The target is a plasmid stabilization protein from Candidatus Wolfebacteria.

Target sequence: MAYRVFIERNAEKKFKKTPKEIKKKIIAAAVELKNNPRPLNVRKIGDSENYYRIRIGDYRIIYEIDEKGKKVNIFRIRHWKEAYLNL

Starting nanobody (both chains are numbered sequentially): QVQLQESGGGLVQAGGSLRLSCAASGSTFGINYMGWYRQAPGKEREQVAGIYIYGSTTYADSVKGRFTISRDNDTVYLQMNSLKPEDTAVYYCAASRDLLVRTEDDIDYWGQGTQVTVSS

Predicted complex (target, then binder):
């Protein structure tokens, strides 16, 4: 029924250094992803991958959906000023 | 993968205190939740307290104000004060990689349990 939401090592390192108010919003978004891994504000990234992006303030949360395993893997958290890489 | 080792259980008189400890070893990176569950004879296992790596805590209503959970990296502690006979149970350490634990289905790893017995 519900998805499980995990965070990859590099994203966790960034999460720990993220401002407290942004951390709260990221956790709230993760709660929503457990019930709906494709919220209305999501954007799919790339042509052939299950990669998705949501915006939280000045940050972008990039994650992958594993439909068979019912899992969401957050693998990148990026400030918009870092965003010359297209993921 | 991950092993959880509990310590600190035992026999105590009502009104007394105990401190439980649980150390996680093995592949512990990414454990976001650690907590305690308990099961009394003839009852379903219930959450007692939990703590996330980001600092949030949860408590069962029956233990609020008496129990305090704390965490130091991969070790979690449960300070149990003002113990009552109804606190008698096997206490299990639990850990999860999930960012939010709502049910036991979200728990990835369990300890073997430690007996707490509170005599009147």
């Amino acid at each position: 029924m519900a998805y499980r939401v995990f965070i990859e090592r590099n994203a966790e390192k960034k999460f720990k250094k993220t401002p407290k108010e942004i951390k709260k919003k990221i956790i709230a978004a993760a709660v929503e992803l457990k019930n709906n891994p494709r919220p209305l504000n999501v954007r799919k990234i790339g042509d052939s991958e299950n990669y998705y992006r949501i915006r939280i303030g000045d940050y972008r949360i990039i994650y992958e959906i594993d439909e068979k395993g019912k899992k969401v893997n957050i693998f990148r958290i990026r400030h918009w000023k870092e965003a010359y890489l297209n993921l | 993968q991950v092993q959880l080792q509990e310590s600190g259980g035992g026999l105590v008189q009502a009104g007394g205190s105990l401190r439980l400890s649980c150390a996680a070893s093995g592949s512990t990176f990414g454990i976001n939740y650690m907590g305690w569950y308990r099961q009394a004879p003839g009852k379903e296992r219930e959450q007692v307290a939990g703590i996330y790596i980001y600092g949030s805590t949860t408590y069962a209503d029956s233990v609020k104000g008496r129990f305090t959970i704390s965490r130091d990296n991969d070790t979690v502690y449960l300070q149990m004060n003002s113990l009552k006979p109804e606190d008698t149970a096997v206490y299990y350490c639990a850990a999860s990689r999930d960012l939010l634990v709502r049910t036991e289905d979200d728990i990835d790893y369990w300890g073997q349990g430690t007996q707490v017995t509170v005599s009147s």

All structures and binding changes here are computational predictions, unconfirmed by measurement.

## Candidate 1

Is predicted binding gained or reduced with Tyr54Ser + Asp98Glu + Arg102Tyr? Greatly reduced, so the starting design remains the running best.

In that design, Tyr54 in CDR2 rests against the target's Phe15 and Ile27. In CDR3, Asp98 forms salt bridges with target Arg4 and Lys34 and hydrogen-bonds to the Val5 backbone, while Arg102 only grazes the target. The candidate cannot be placed reliably. Glutamate keeps the charge but may be too long for Asp98's network, though no edit is isolated.

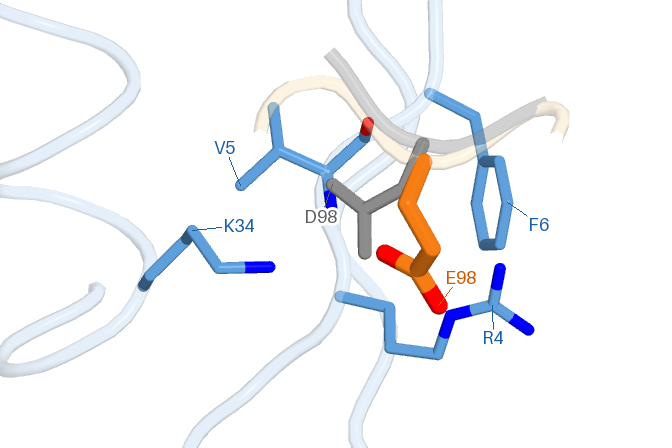
Asp98Glu is laid onto the earlier pose near target Arg4, Val5 and Lys34, with the old side chain gray, the new one orange and target residues blue. These views use one predicted model apiece and draw its polar contacts as dashes; the text counts only contacts that most of the models share.

## Candidate 2

Does Asn32Gly make the modelled binder stickier to the target? Yes, stickier, and it becomes the running best.

Asn32 in CDR1 only brushes target Ile7 and Glu12, and glycine makes no lasting contact. Elsewhere, the binder's Gly30 backbone gains a hydrogen bond to target Glu12 and its Leu99 settles against target Val5, while its Leu100 loses a backbone hydrogen bond to target Lys34. Removing a little-used side chain may let the loops seat better.

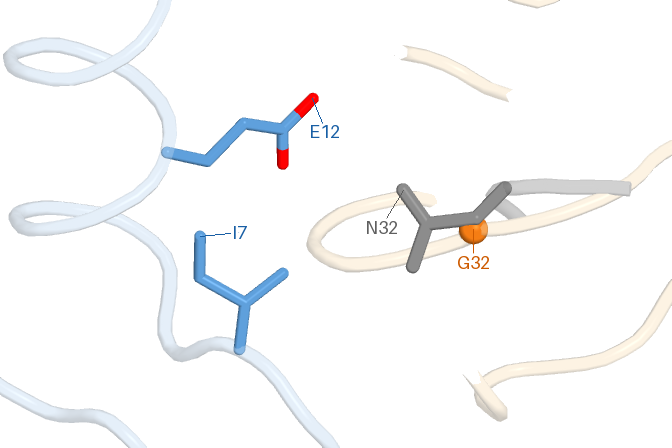
Asn32Gly is shown with target Ile7 and Glu12.

## Candidate 3

What does Phe29Leu + Leu99Gly + Leu100Asn do to predicted affinity? It lowers it sharply, and the edits are dropped.

Before the edits, Phe29 in CDR1 leans on target Arg9. In CDR3, Leu99 pairs backbones with target Val5 and covers Val5 and Ile7, while Leu100 meets target Val31 and Lys34. Afterward, no dependable pose emerges. Stripping hydrophobic side chains from this largely nonpolar patch is a plausible cause.

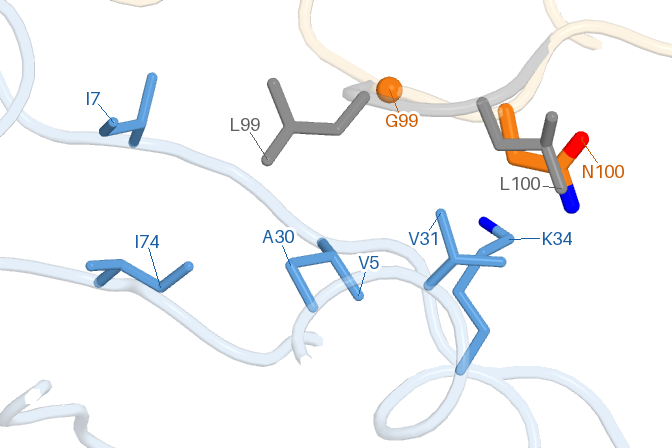
Leu99Gly + Leu100Asn is laid onto the earlier pose near target Val5, Ile7, Val31 and Lys34.

## Candidate 4

Is binding expected to be gained or reduced with Phe29Glu? Reduced, so Phe29 stays.

Like the ring it replaces, glutamate lies against target Arg9, and it adds a salt bridge to that residue. An exposed charge pair may not repay the cost of shedding water and giving up a broad aromatic surface.

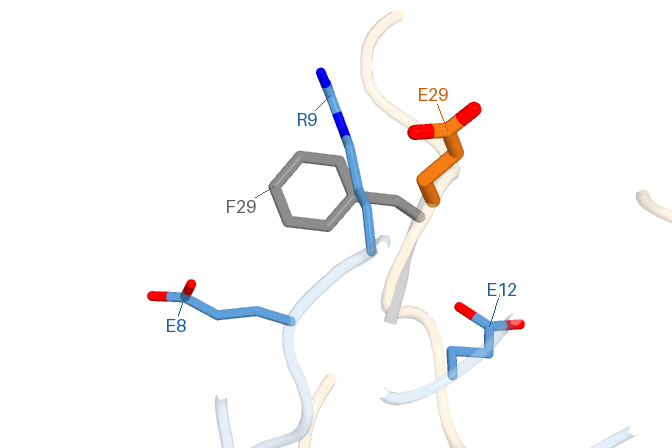
Phe29Glu is shown with target Glu8, Arg9 and Glu12.

## Candidate 5

Is Gly30Leu + Ile53Lys + Tyr54Pro predicted to make the binder stickier? No, far less sticky, and the running best stands.

In the running best, Gly30's backbone hydrogen-bonds to target Glu12, Ile53 in CDR2 skims target Ile7, and Tyr54 covers target Phe15 and Ile27. The candidate's placement is too uncertain to read contacts from. Leucine might crowd CDR1, or lysine and proline might disturb CDR2, but these effects cannot be separated.

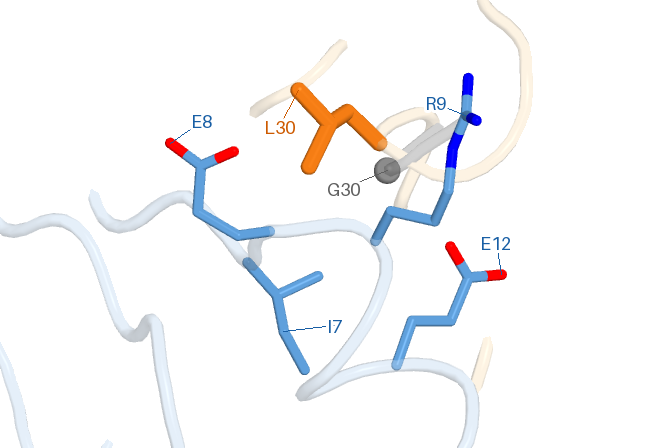
Gly30Leu is laid onto the earlier pose beside target Ile7, Arg9 and Glu12.

## Candidate 6

What happens to computed affinity with Phe29Tyr + Tyr54Asn + Arg102Tyr? It is essentially unchanged, and the edits are not kept.

Tyr29 preserves the contact with target Arg9, and the smaller Asn54 still reaches target Phe15 and Ile27. Tyr102 meets target Lys34, where arginine only brushed Asn35. The binder's Ile53 also gains contact with target Glu12 and Phe15, and its Leu100 with target Ala30. Position 54 seems not to need a ring, although gains and losses could be cancelling.

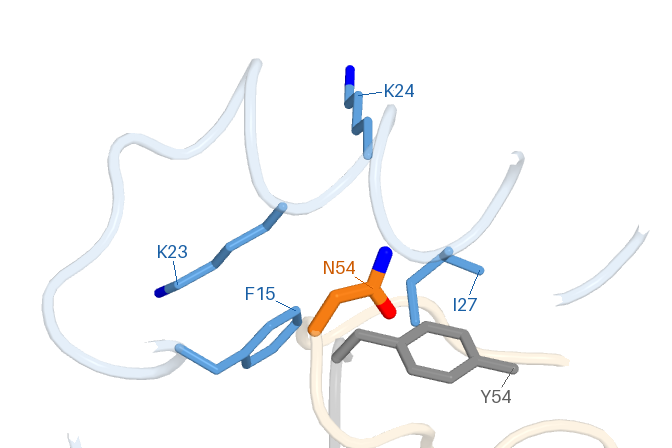
Tyr54Asn is shown with target Phe15, Lys23, Lys24 and Ile27.

## Candidate 7

Does the model show binding gained or reduced with Asp98Phe + Asp106Pro + Asp108Tyr? Heavily reduced, and all three aspartates stay.

These CDR3 residues converge on target Arg4, Asp98 and Asp108 through salt bridges and Asp106 through a backbone hydrogen bond. Without them, no trustworthy pose is found. The loop probably needs negative charge facing this arginine, and proline may also distort it.

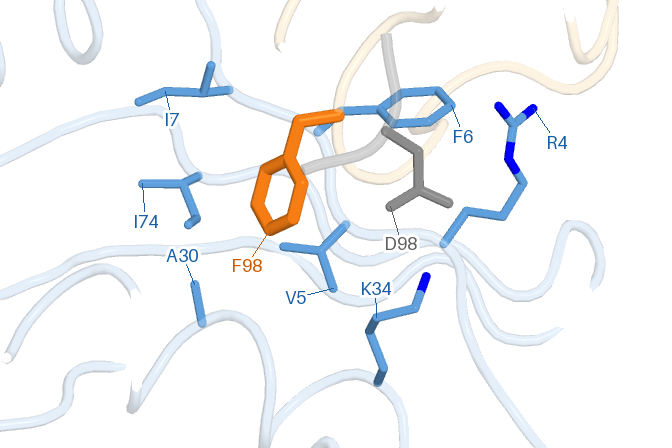
Asp98Phe is laid onto the earlier pose near target Arg4, Val5, Phe6 and Lys34.

## Candidate 8

Should Leu100Tyr make the binder stickier, by prediction? No, less sticky, so leucine is retained.

Tyrosine keeps leucine's contacts with target Val31 and Lys34 and adds a backbone hydrogen bond to Lys34. The binder's Arg102 also gains a hydrogen bond to target Asn35, and its Asp106 a salt bridge to target Arg4. These contacts do not explain the decline.

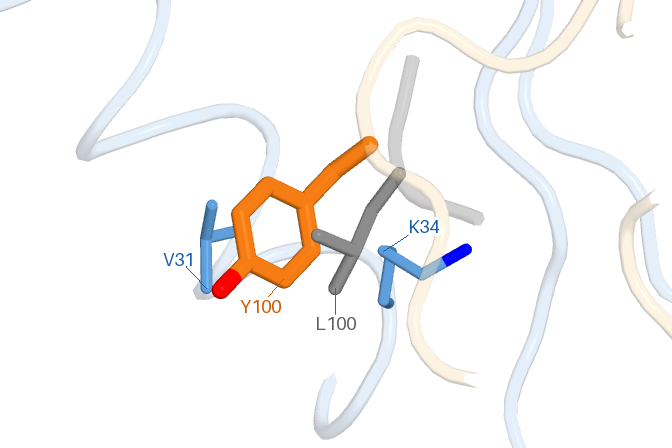
Leu100Tyr is shown with target Val31 and Lys34.

## Candidate 9

What does Phe29Thr + Leu100Ile + Asp108Thr do to modelled affinity? It lowers it greatly, and the running best holds.

Thr29 still touches target Arg9, and Ile100 still meets target Val31 and Lys34. Thr108, however, hardly reaches target Arg4, so the salt bridge from this position disappears, as does the hydrogen bond from the binder's Ser96 to Arg4. A looser hold on that arginine is a likely contributor, though the other edits may share the blame.

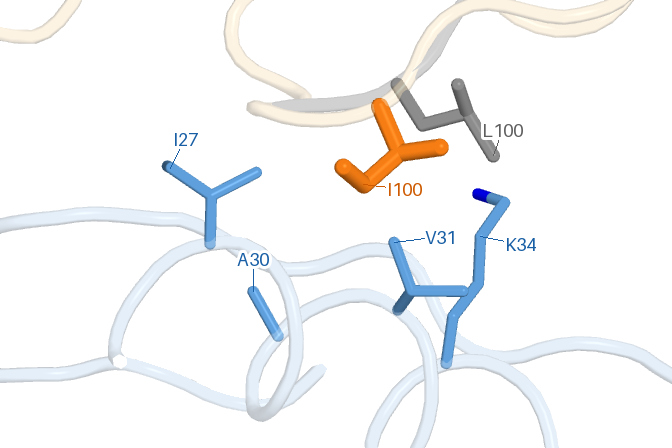
Leu100Ile is shown with target Ile27, Ala30, Val31 and Lys34.

## Candidate 10

Is predicted binding gained or reduced with Tyr54Ala + Asp98Phe + Leu100Phe? Reduced by a wide margin, and nothing is carried forward.

The candidate has no reliable pose. Alanine offers little to target Phe15 and Ile27, Phe98 cannot form salt bridges with target Arg4 and Lys34, and Phe100 brings a rigid ring to the spot beside target Val31. Any of these could matter.

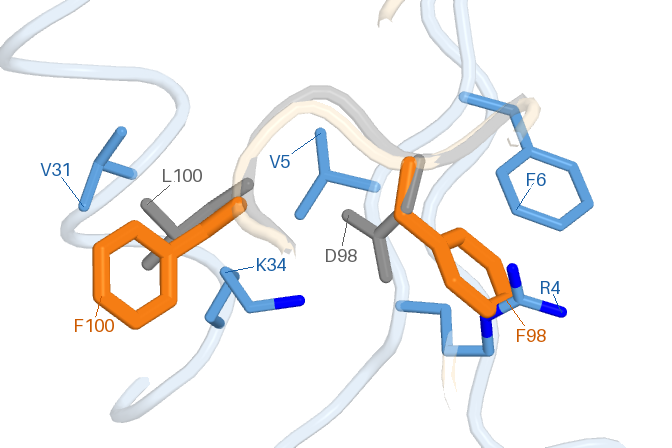
Asp98Phe + Leu100Phe is laid onto the earlier pose near target Arg4, Val5, Val31 and Lys34.

## Candidate 11

Does Leu99Val make the modelled binder stickier? Yes, stickier, and it joins Asn32Gly in the running best.

Valine keeps the backbone pairing and side-chain contact with target Val5 but no longer reaches Ile7. CDR1's contacts shift too. The backbones of Ser27 and Phe29 now hydrogen-bond to target Arg9, while Phe29 stops resting against it, and Gly30 trades its bond to target Glu12 for backbone pairing with Ile7. Beta-branched valine favors an extended backbone, which may suit pairing with the target's strand.

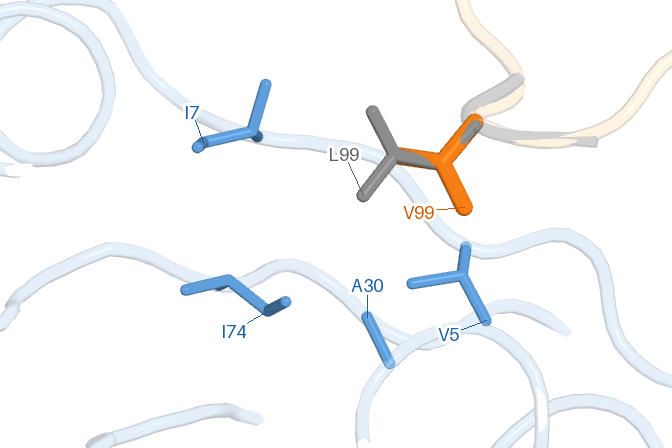
Leu99Val is shown with target Val5, Ile7, Ala30 and Ile74.

## Candidate 12

What is Gly30Ser + Ile53Leu + Tyr54Asp expected to do to affinity? It raises it, and all three edits enter the running best.

Ser30 gives up glycine's backbone pairing with target Ile7, instead nestling against Ile7 and Glu12 and hydrogen-bonding to Glu12. Position 53 shifts from target Glu12 to Phe15, a natural partner for leucine. Asp54 keeps target Ile27 and exchanges Phe15 for Lys23, whose positive charge may suit it, although no salt bridge appears. The binder's Val99 now also reaches target Ile7, Ala30 and Val31. The credit belongs to the set.

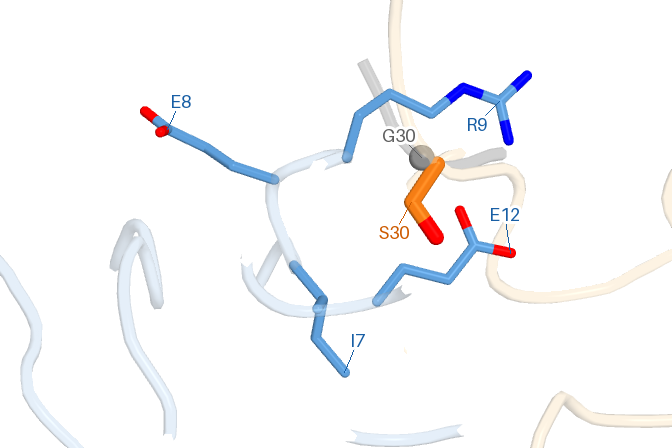
Gly30Ser is shown with target Ile7, Glu8, Arg9 and Glu12.

## Candidate 13

Is computed binding gained or reduced with Val99Leu? Reduced, so valine stays.

Leucine preserves the backbone pairing with target Val5 and the contacts with Val5 and Ile7, but loses Ala30 and Val31. New contacts from the binder's Leu53 to target Glu12, and from its Asp54 to target Phe15, apparently do not compensate. Valine is now favored in two backgrounds, suggesting that shape matters more here than size.

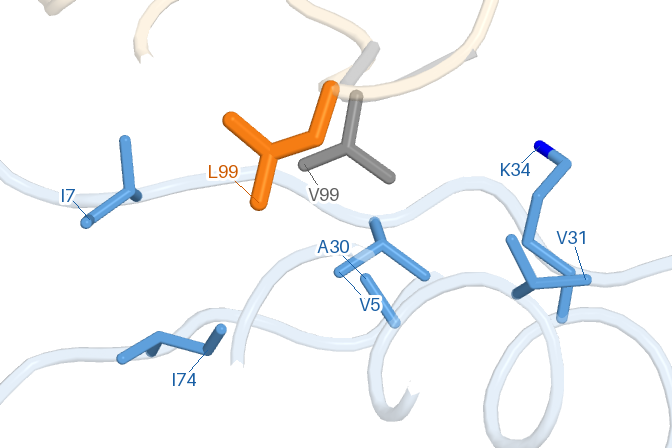
Val99Leu is shown with target Val5, Ile7, Ala30 and Val31.

## Candidate 14

Does Thr28Gln make the binder stickier in the model? No, about equally sticky, and threonine remains.

Either side chain at this CDR1 position only grazes target Arg9. The position lies at the rim of the interface, where exchanging one neutral polar group for another probably matters little.

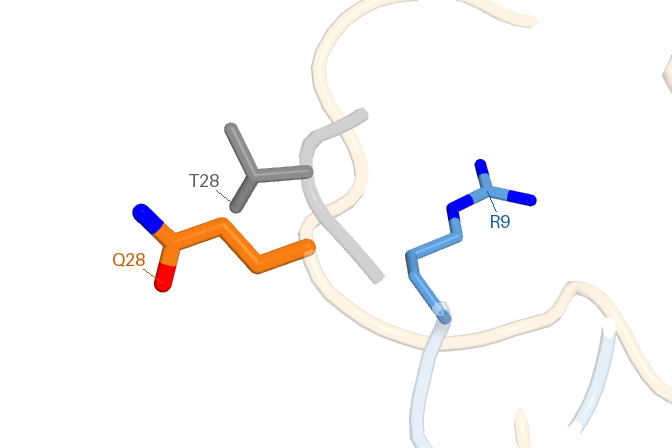
Thr28Gln is shown with target Arg9.

## Candidate 15

What does Phe29Tyr + Ser30Gly + Asp54Glu do to predicted affinity? It lowers it, and the edits are set aside.

Tyr29 rests on target Arg9 but lacks Phe29's backbone hydrogen bond to it. Gly30 bonds to target Glu12 through its backbone, without serine's snug fit against Ile7 and Glu12. Glu54 keeps target Lys23 and Ile27 and adds Phe15. The CDR1 losses may outweigh that addition, but no edit is tested alone.

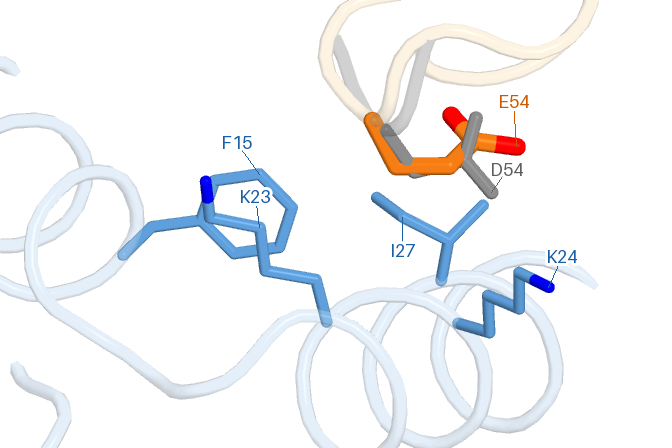
Asp54Glu is shown with target Phe15, Lys23, Lys24 and Ile27.

## Candidate 16

Is binding predicted to be gained or reduced with Asp54Val + Asp98Glu + Val99Pro? Severely reduced, and the running best is unchanged.

No credible pose is found. Proline lacks the backbone NH used in strand pairing, so it could break Val99's link to target Val5. Glu98 may also overshoot aspartate's position between target Arg4 and Lys34, while Val54 removes the charge near target Lys23.

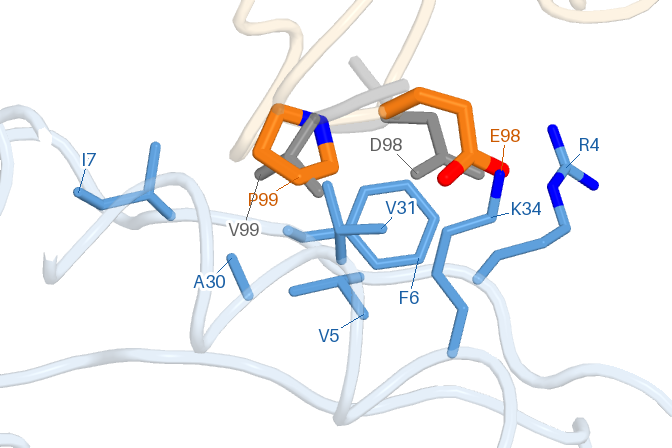
Val99Pro + Asp98Glu is shown with target Arg4, Val5, Ile7 and Lys34.

## What this target wants

The overall best is candidate 12, carrying Gly30Ser + Asn32Gly + Ile53Leu + Tyr54Asp + Leu99Val. It is predicted to bind far better than the starting design, with a confidently modelled interface.

Final sequence: QVQLQESGGGLVQAGGSLRLSCAASGSTFSIGYMGWYRQAPGKEREQVAGIYLDGSTTYADSVKGRFTISRDNDTVYLQMNSLKPEDTAVYYCAASRDVLVRTEDDIDYWGQGTQVTVSS

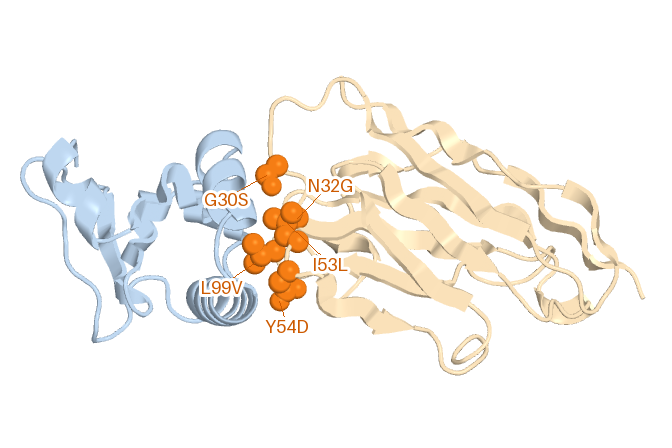
The whole final complex shows the target in pale blue, the binder in pale orange and the side chains that differ from the start as orange spheres.

The predictions favor a CDR3 anchored on the target's strand. Binder Asp98 and Asp108 supply negative charge to target Arg4, supported by hydrogen bonds from Ser96 and the Asp106 backbone, while binder Arg97 lies against target Phe6. Position 99 does best with compact, hydrophobic valine, pairing with target Val5 and filling the space by Ile7, Ala30 and Val31. At position 100, leucine is preferred to tyrosine beside target Val31 and Lys34.

In CDR1, they favor glycine at 32, phenylalanine over glutamate at 29, and backbone hydrogen bonds to target Arg9, while position 28 tolerates glutamine. Binder Ser30, Leu53 and Asp54 are favored together, offering a small hydroxyl group to target Glu12, a hydrophobic chain to Phe15 and a short acidic one near Lys23 and Ile27. The framework also takes part, with Asn73 hydrogen-bonding to target Lys16 and Asp74 pairing with target Arg9, despite lying close to the like-charged Glu12.

The predictions caution against replacing the CDR3 aspartates, putting glycine or proline at 99, or introducing proline into the other contact positions tried, although all these appeared only in combined edits. They also discourage adding a salt bridge or hydrogen bond for its own sake, since Phe29Glu and Leu100Tyr each gain such contacts yet weaken modelled binding.